# Mutations in a minibinder against an antibiotic biosynthesis monooxygenase

The binder covered a surface of helices, strands and loops on an antibiotic biosynthesis monooxygenase from the Terrabacteria group. This patch combined leucines and a tryptophan with polar groups and both ends of the target chain.

Target sequence: MLVLIARYIAHPGNGDTVAAALREMQTLVVQHELGCLRYEVCRATSNPDHFVLYEQYANAWAVEAHRKTEHFQRIVLETIVPLLAVREVDTYHLLID

Starting binder, 63 residues with two helices joined by a loop: MPLTEEEREELLLGGRRLLRRVLRKAVKIADRRYGGESEEANRFIRRVIAALEAFLEALEQIR

Nothing was measured, so all structures and binding effects here are computed predictions. Each design was built on the current lead, initially the starting binder, and compared with it. Mutations always refer to the binder, and were carried forward only where stated.

## E9Q + R20I

In helix 1, E9 had no steady target contact, while R20 hydrogen-bonded to the backbone of target V30, E33 and C36 and lay against V30, L34 and L37. Per the model, the pair probably left affinity about the same. I20 touched only target L37, while binder D31 gained a hydrogen bond to the backbone of target M1. The contacts did not clearly explain why losing the arginine cost so little.

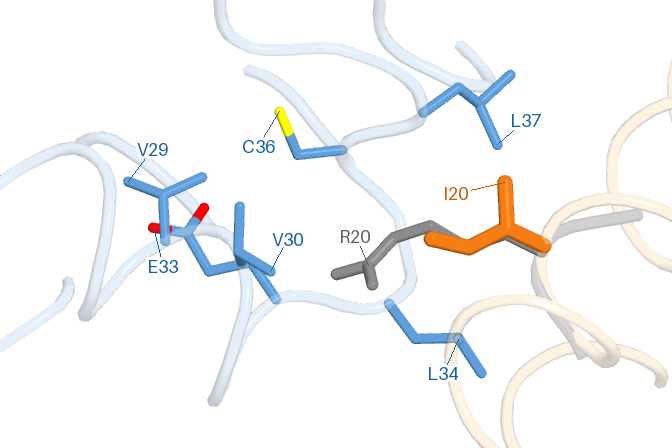
R20I with target V29, V30, E33, L34, C36 and L37, the old side chain in gray, the new in orange and target residues in blue. The close-ups each come from a single predicted structure, whose polar contacts are dashed; the discussion ignores those that don't recur across predictions.

## I45H

I45, in helix 2, grazed target A58 and N59. With histidine there, the binder was predicted to bind less readily. The complex could not be modelled with confidence, so a poor fit for the polar ring is only a guess.

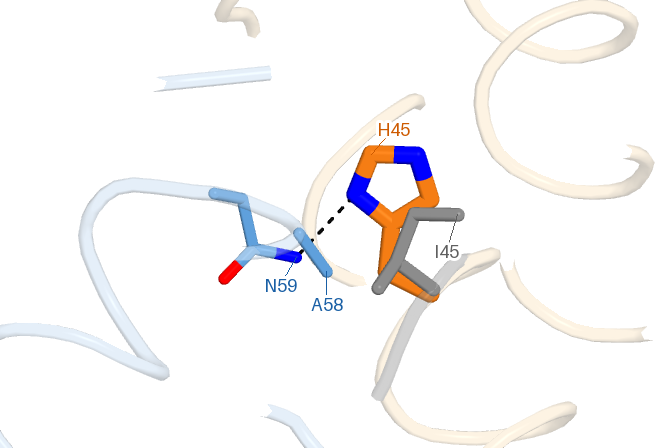
I45H with target A58 and N59.

## R24S

R24, in helix 1, formed a salt bridge with target D97 and a hydrogen bond with Q56, close to the like charge of target R38. The computed binding call for R24S was a loss. No reliable bound structure emerged, but serine is uncharged and probably too short to replace those bonds.

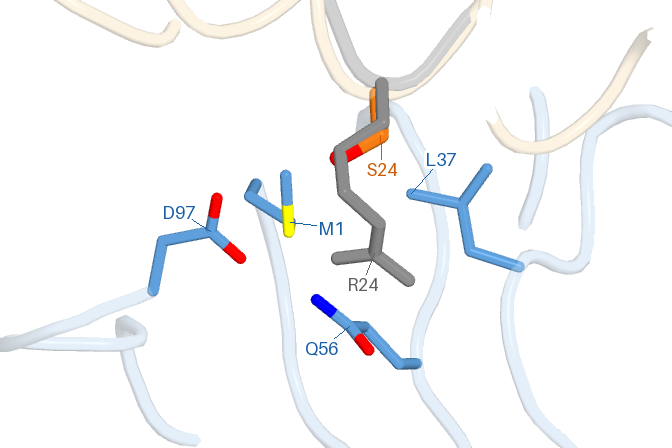
R24S with target M1, L37, Q56 and D97.

## G36E

G36, in the connecting loop, made no lasting contact with the target. With G36E in place, predicted binding rose, and this design became the current lead. E36 rested against target H93 and hydrogen-bonded to it, while some helix contacts shifted. The glutamate probably helped by reaching a polar partner unavailable to glycine.

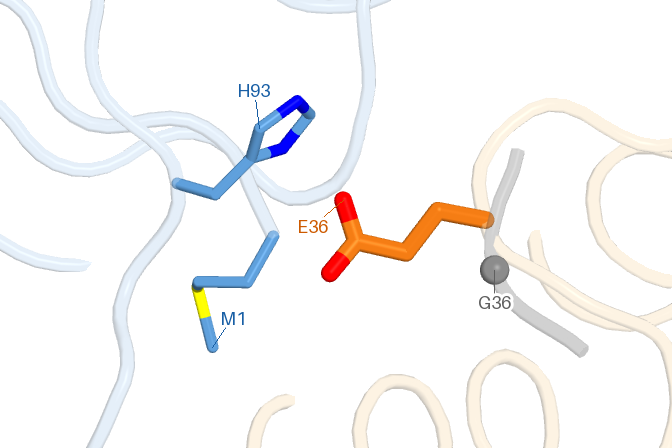
G36E with target M1 and H93.

## P2N + A50Q

Neither P2, near the binder's N-terminus, nor A50, in helix 2, engaged the target. Modelled binding stayed roughly put. The new side chains made no steady contacts either, suggesting that both positions lay outside the interface.

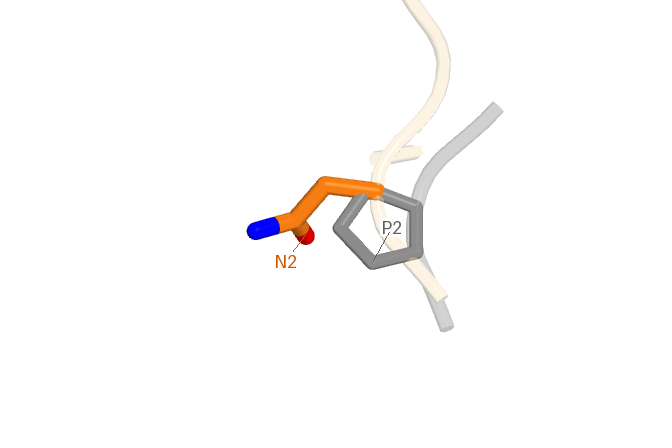
P2N, with no target residue close enough to draw.

## R24F + L52Y

R24 bonded to target Q56 and D97 and leaned on L37, while L52, in helix 2, touched target L34. In this variant, interaction was predicted to be strongly disfavoured. F24 contacted target M1, Q56, L94 and D97 without polar bonds, and Y52 only brushed L34. Aromatic packing was probably a poor substitute for the arginine's bonds, although either mutation could have contributed.

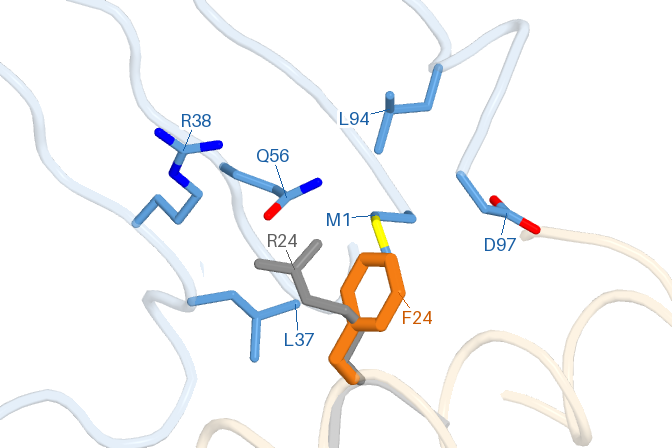
R24F with target M1, L37, R38, Q56, L94 and D97.

## L19A

In the current lead, L19 of helix 1 scarcely reached target L34. Per the model, L19A probably boosted affinity, and it was carried forward. A19 made similarly faint contact. Binder R20 gained a hydrogen bond to the backbone of target V29, while binder R16 lost one to target Q31. The smaller side chain may have let the helix settle differently.

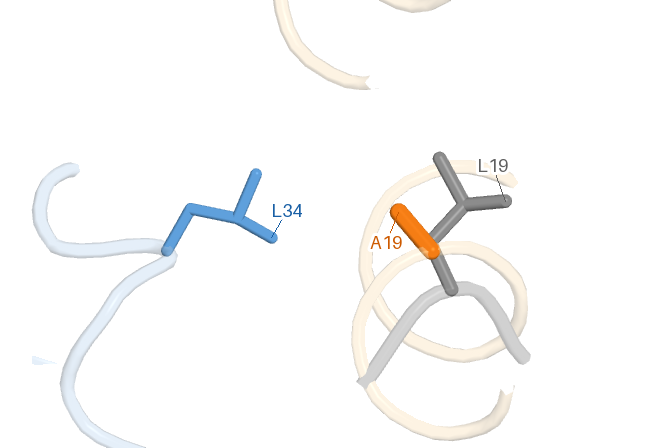
L19A with target L34.

## R16T + L52W

R16, in helix 1, lay against target Q31, and binder L52 against target L34. The mutated binder was expected to bind less readily. T16 only skimmed target V30 and L34, and W52 hardly met L34 despite its bulk. Looser packing at either position could explain the decline.

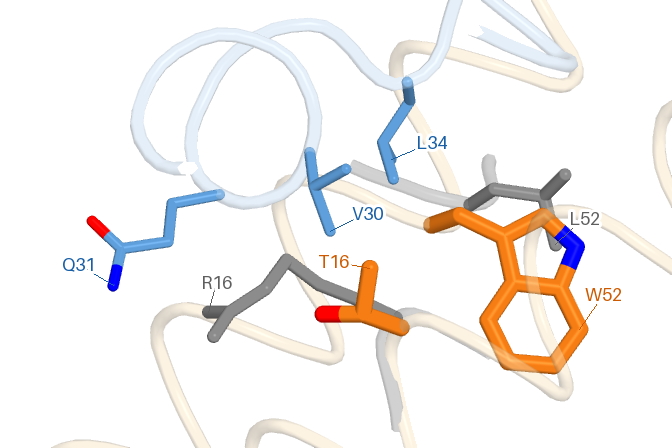
R16T + L52W with target V30, Q31 and L34.

## R16L + E37N

R16 touched target Q31, while the binder's loop residue E37 contacted target N59 and A60 and hydrogen-bonded to the A60 backbone. The predicted call for this pair was a loss. L16 retained the Q31 contact, and N37 kept the hydrogen bond but lost the packing. Shorter reach or the removal of either charge may have been responsible.

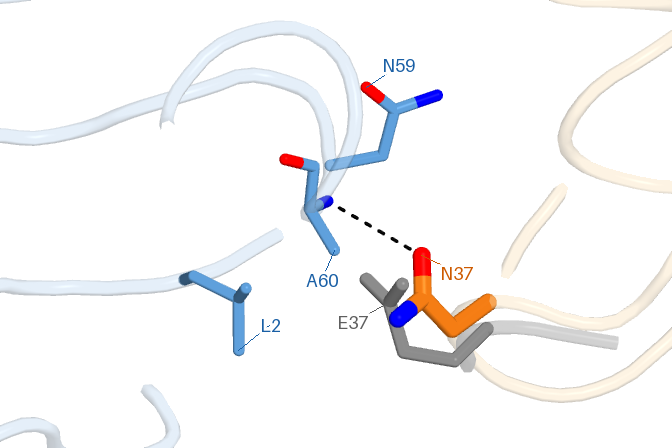
E37N with target L2, N59 and A60.

## V27I + L52I

V27, in helix 1, sat against target M1 and A58, and binder L52 against target L34. With both isoleucines in place, computed binding fell sharply. Those contacts survived and I27 added target L37, but binder R16 lost target Q31, and binder R20 lost target V29 and L34. Extra bulk at 27 or altered branching at 52 may have displaced helix 1.

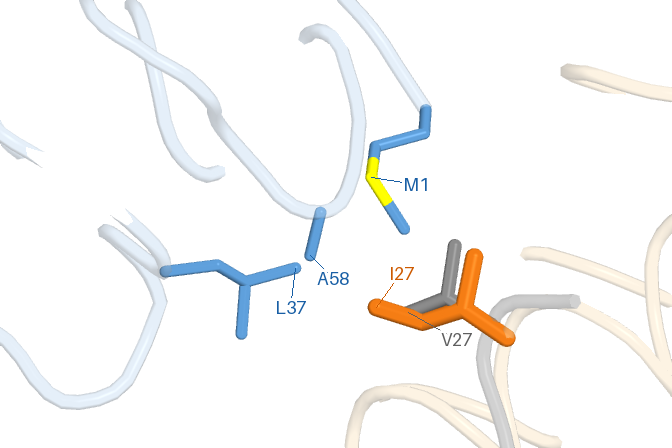
V27I with target M1, L37 and A58.

## L13R + R46F

Neither L13, in helix 1, nor R46, in helix 2, held a steady target contact in the current lead. Predicted binding went up, and both mutations were kept. R13 remained off the interface, whereas F46 packed against target W61. Pairing these aromatic rings was the likelier source of the gain, though it was not tested alone.

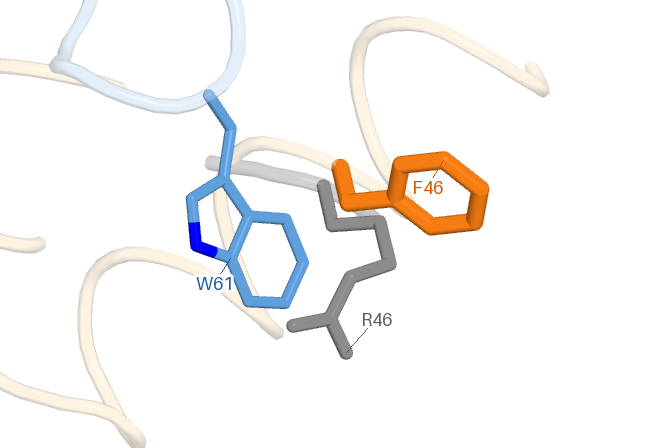
R46F with target W61.

## V27W

V27 still nestled against target M1 and A58. Under V27W, the modelled interaction was heavily disfavoured, and the binder could not be placed with confidence. Together with the isoleucine design, this suggested little room for anything larger than valine.

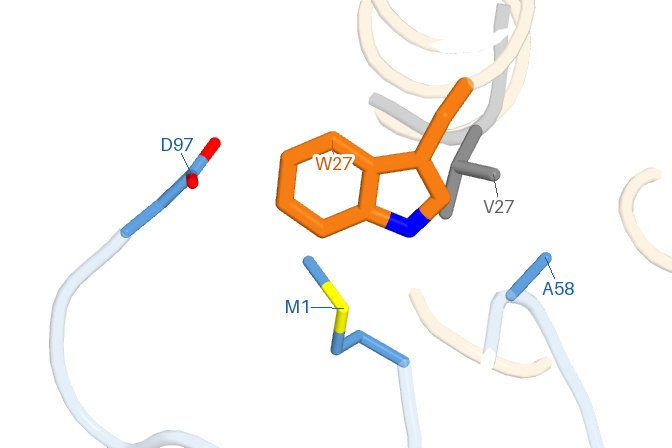
V27W with target M1, A58 and D97.

## I45A + L56V

In helix 2, I45 lightly touched target A58 and N59, and L56 rested on target L34. Per the model, the pair probably raised affinity, and it became the current lead. A45 and V56 only grazed N59 and L34 respectively. Binder R16, R20 and R24 gained contacts with target L34, V29 and M1 respectively, although binder L23 and L52 lost L34. One or both smaller side chains may have allowed helix 1 to seat better.

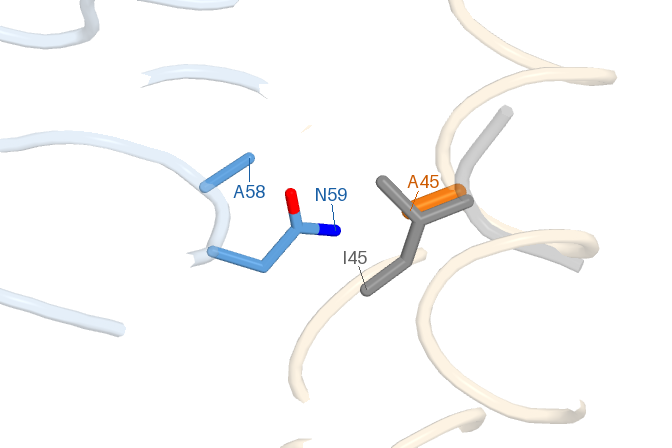
I45A with target A58 and N59.

## R24M

R24 now lay along target M1 and L37 while bonding to Q56 and D97. With methionine there, the binder was predicted to bind less readily. M24 retained only the M1 contact, suggesting that a long, flexible chain was insufficient without arginine's charged tip.

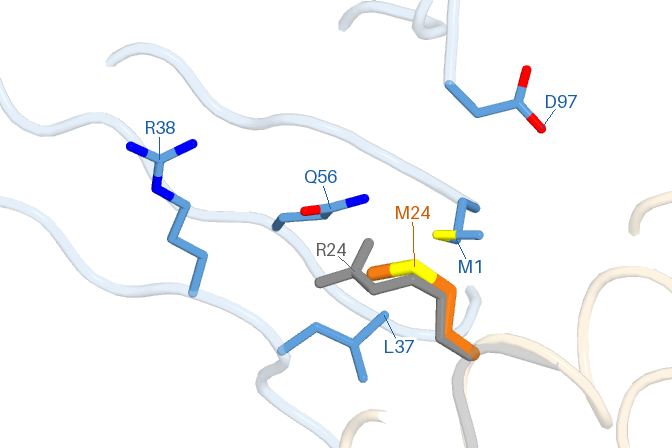
R24M with target M1, L37, R38, Q56 and D97.

## R43E

R43, in helix 2, lay against target W61. The computed call for R43E was a loss. E43 still touched W61, but binder E39 no longer did. An aromatic face generally suits a cation better than an anion, and E43 may also have repelled E39 one turn away.

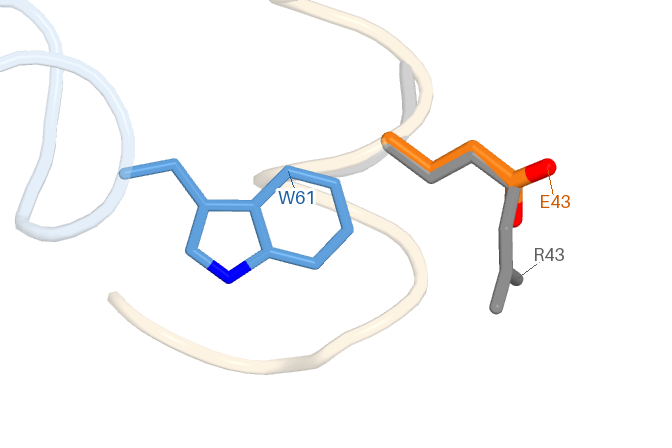
R43E with target W61.

## E37D

E37 contacted target L2, N59 and A60 and hydrogen-bonded to the A60 backbone. With E37D in place, predicted binding fell. D37 kept only the hydrogen bond. Because the charge was unchanged, the shorter side chain was the likely cause.

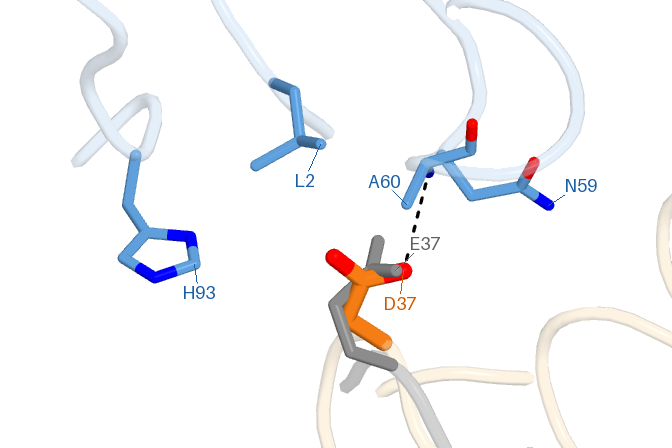
E37D with target L2, N59, A60 and H93.

## R16T + L23V

R16 touched target Q31 and L34 and hydrogen-bonded to the Q31 backbone, while L23, also in helix 1, met target L37. Modelled binding went down. V23 preserved the L37 contact, but T16 kept only L34. Every design replacing R16 had fared worse, which implicated the arginine, although it was never mutated alone.

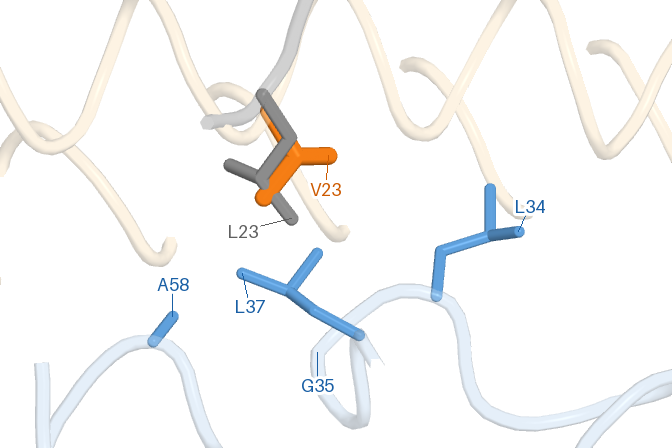
L23V with target L34, G35, L37 and A58.

## E37Q

E37 spanned target L2, N59 and A60, with its hydrogen bond to the A60 backbone. Under E37Q, interaction was predicted to be disfavoured. Q37 touched only L2, and neighbouring binder E36 lost its bonds to target M1 and H93. Glutamine matches glutamate in length, so the carboxylate probably helped position the loop.

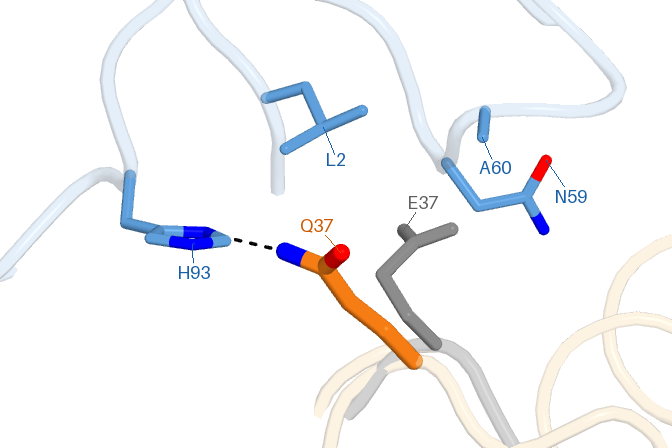
E37Q with target L2, N59, A60 and H93.

## L13R + L19A + G36E + I45A + R46F + L56V

The best design carried these six mutations. It was predicted to bind far better than the starting binder, and its interface was modelled with confidence.

Final sequence: MPLTEEEREELLRGGRRLARRVLRKAVKIADRRYGEESEEANRFAFRVIAALEAFVEALEQIR

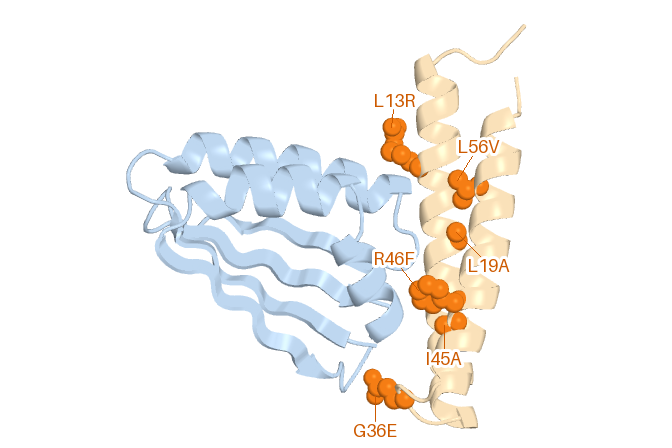
The final complex, with the target in pale blue, the binder in pale orange and side chains that differ from the start as orange spheres.

## What the predictions favoured

On helix 1, the predictions favoured arginine at 24 to bond with target Q56 and D97, compact valine at 27 against target M1 and A58, and, less certainly, arginine at 16 beside target Q31. Binder L23 covered target L37. Binder R20 bonded extensively to the target backbone, yet its replacement was tolerated in the one paired design that tested it.

In the loop, glutamate was preferred at 36, facing target H93, and at 37, where both length and charge seemed to matter near target N59 and A60. Target W61 appeared best served by an aromatic ring at binder position 46 and arginine at 43. Alanine was favoured at 19, as was the smaller pair A45 and V56.

The changes to avoid, by these predictions, were removing R24, enlarging V27, shortening or neutralising E37, and placing glutamate at 43 or histidine at 45. Replacements of binder L52 also fared poorly, though always alongside another mutation.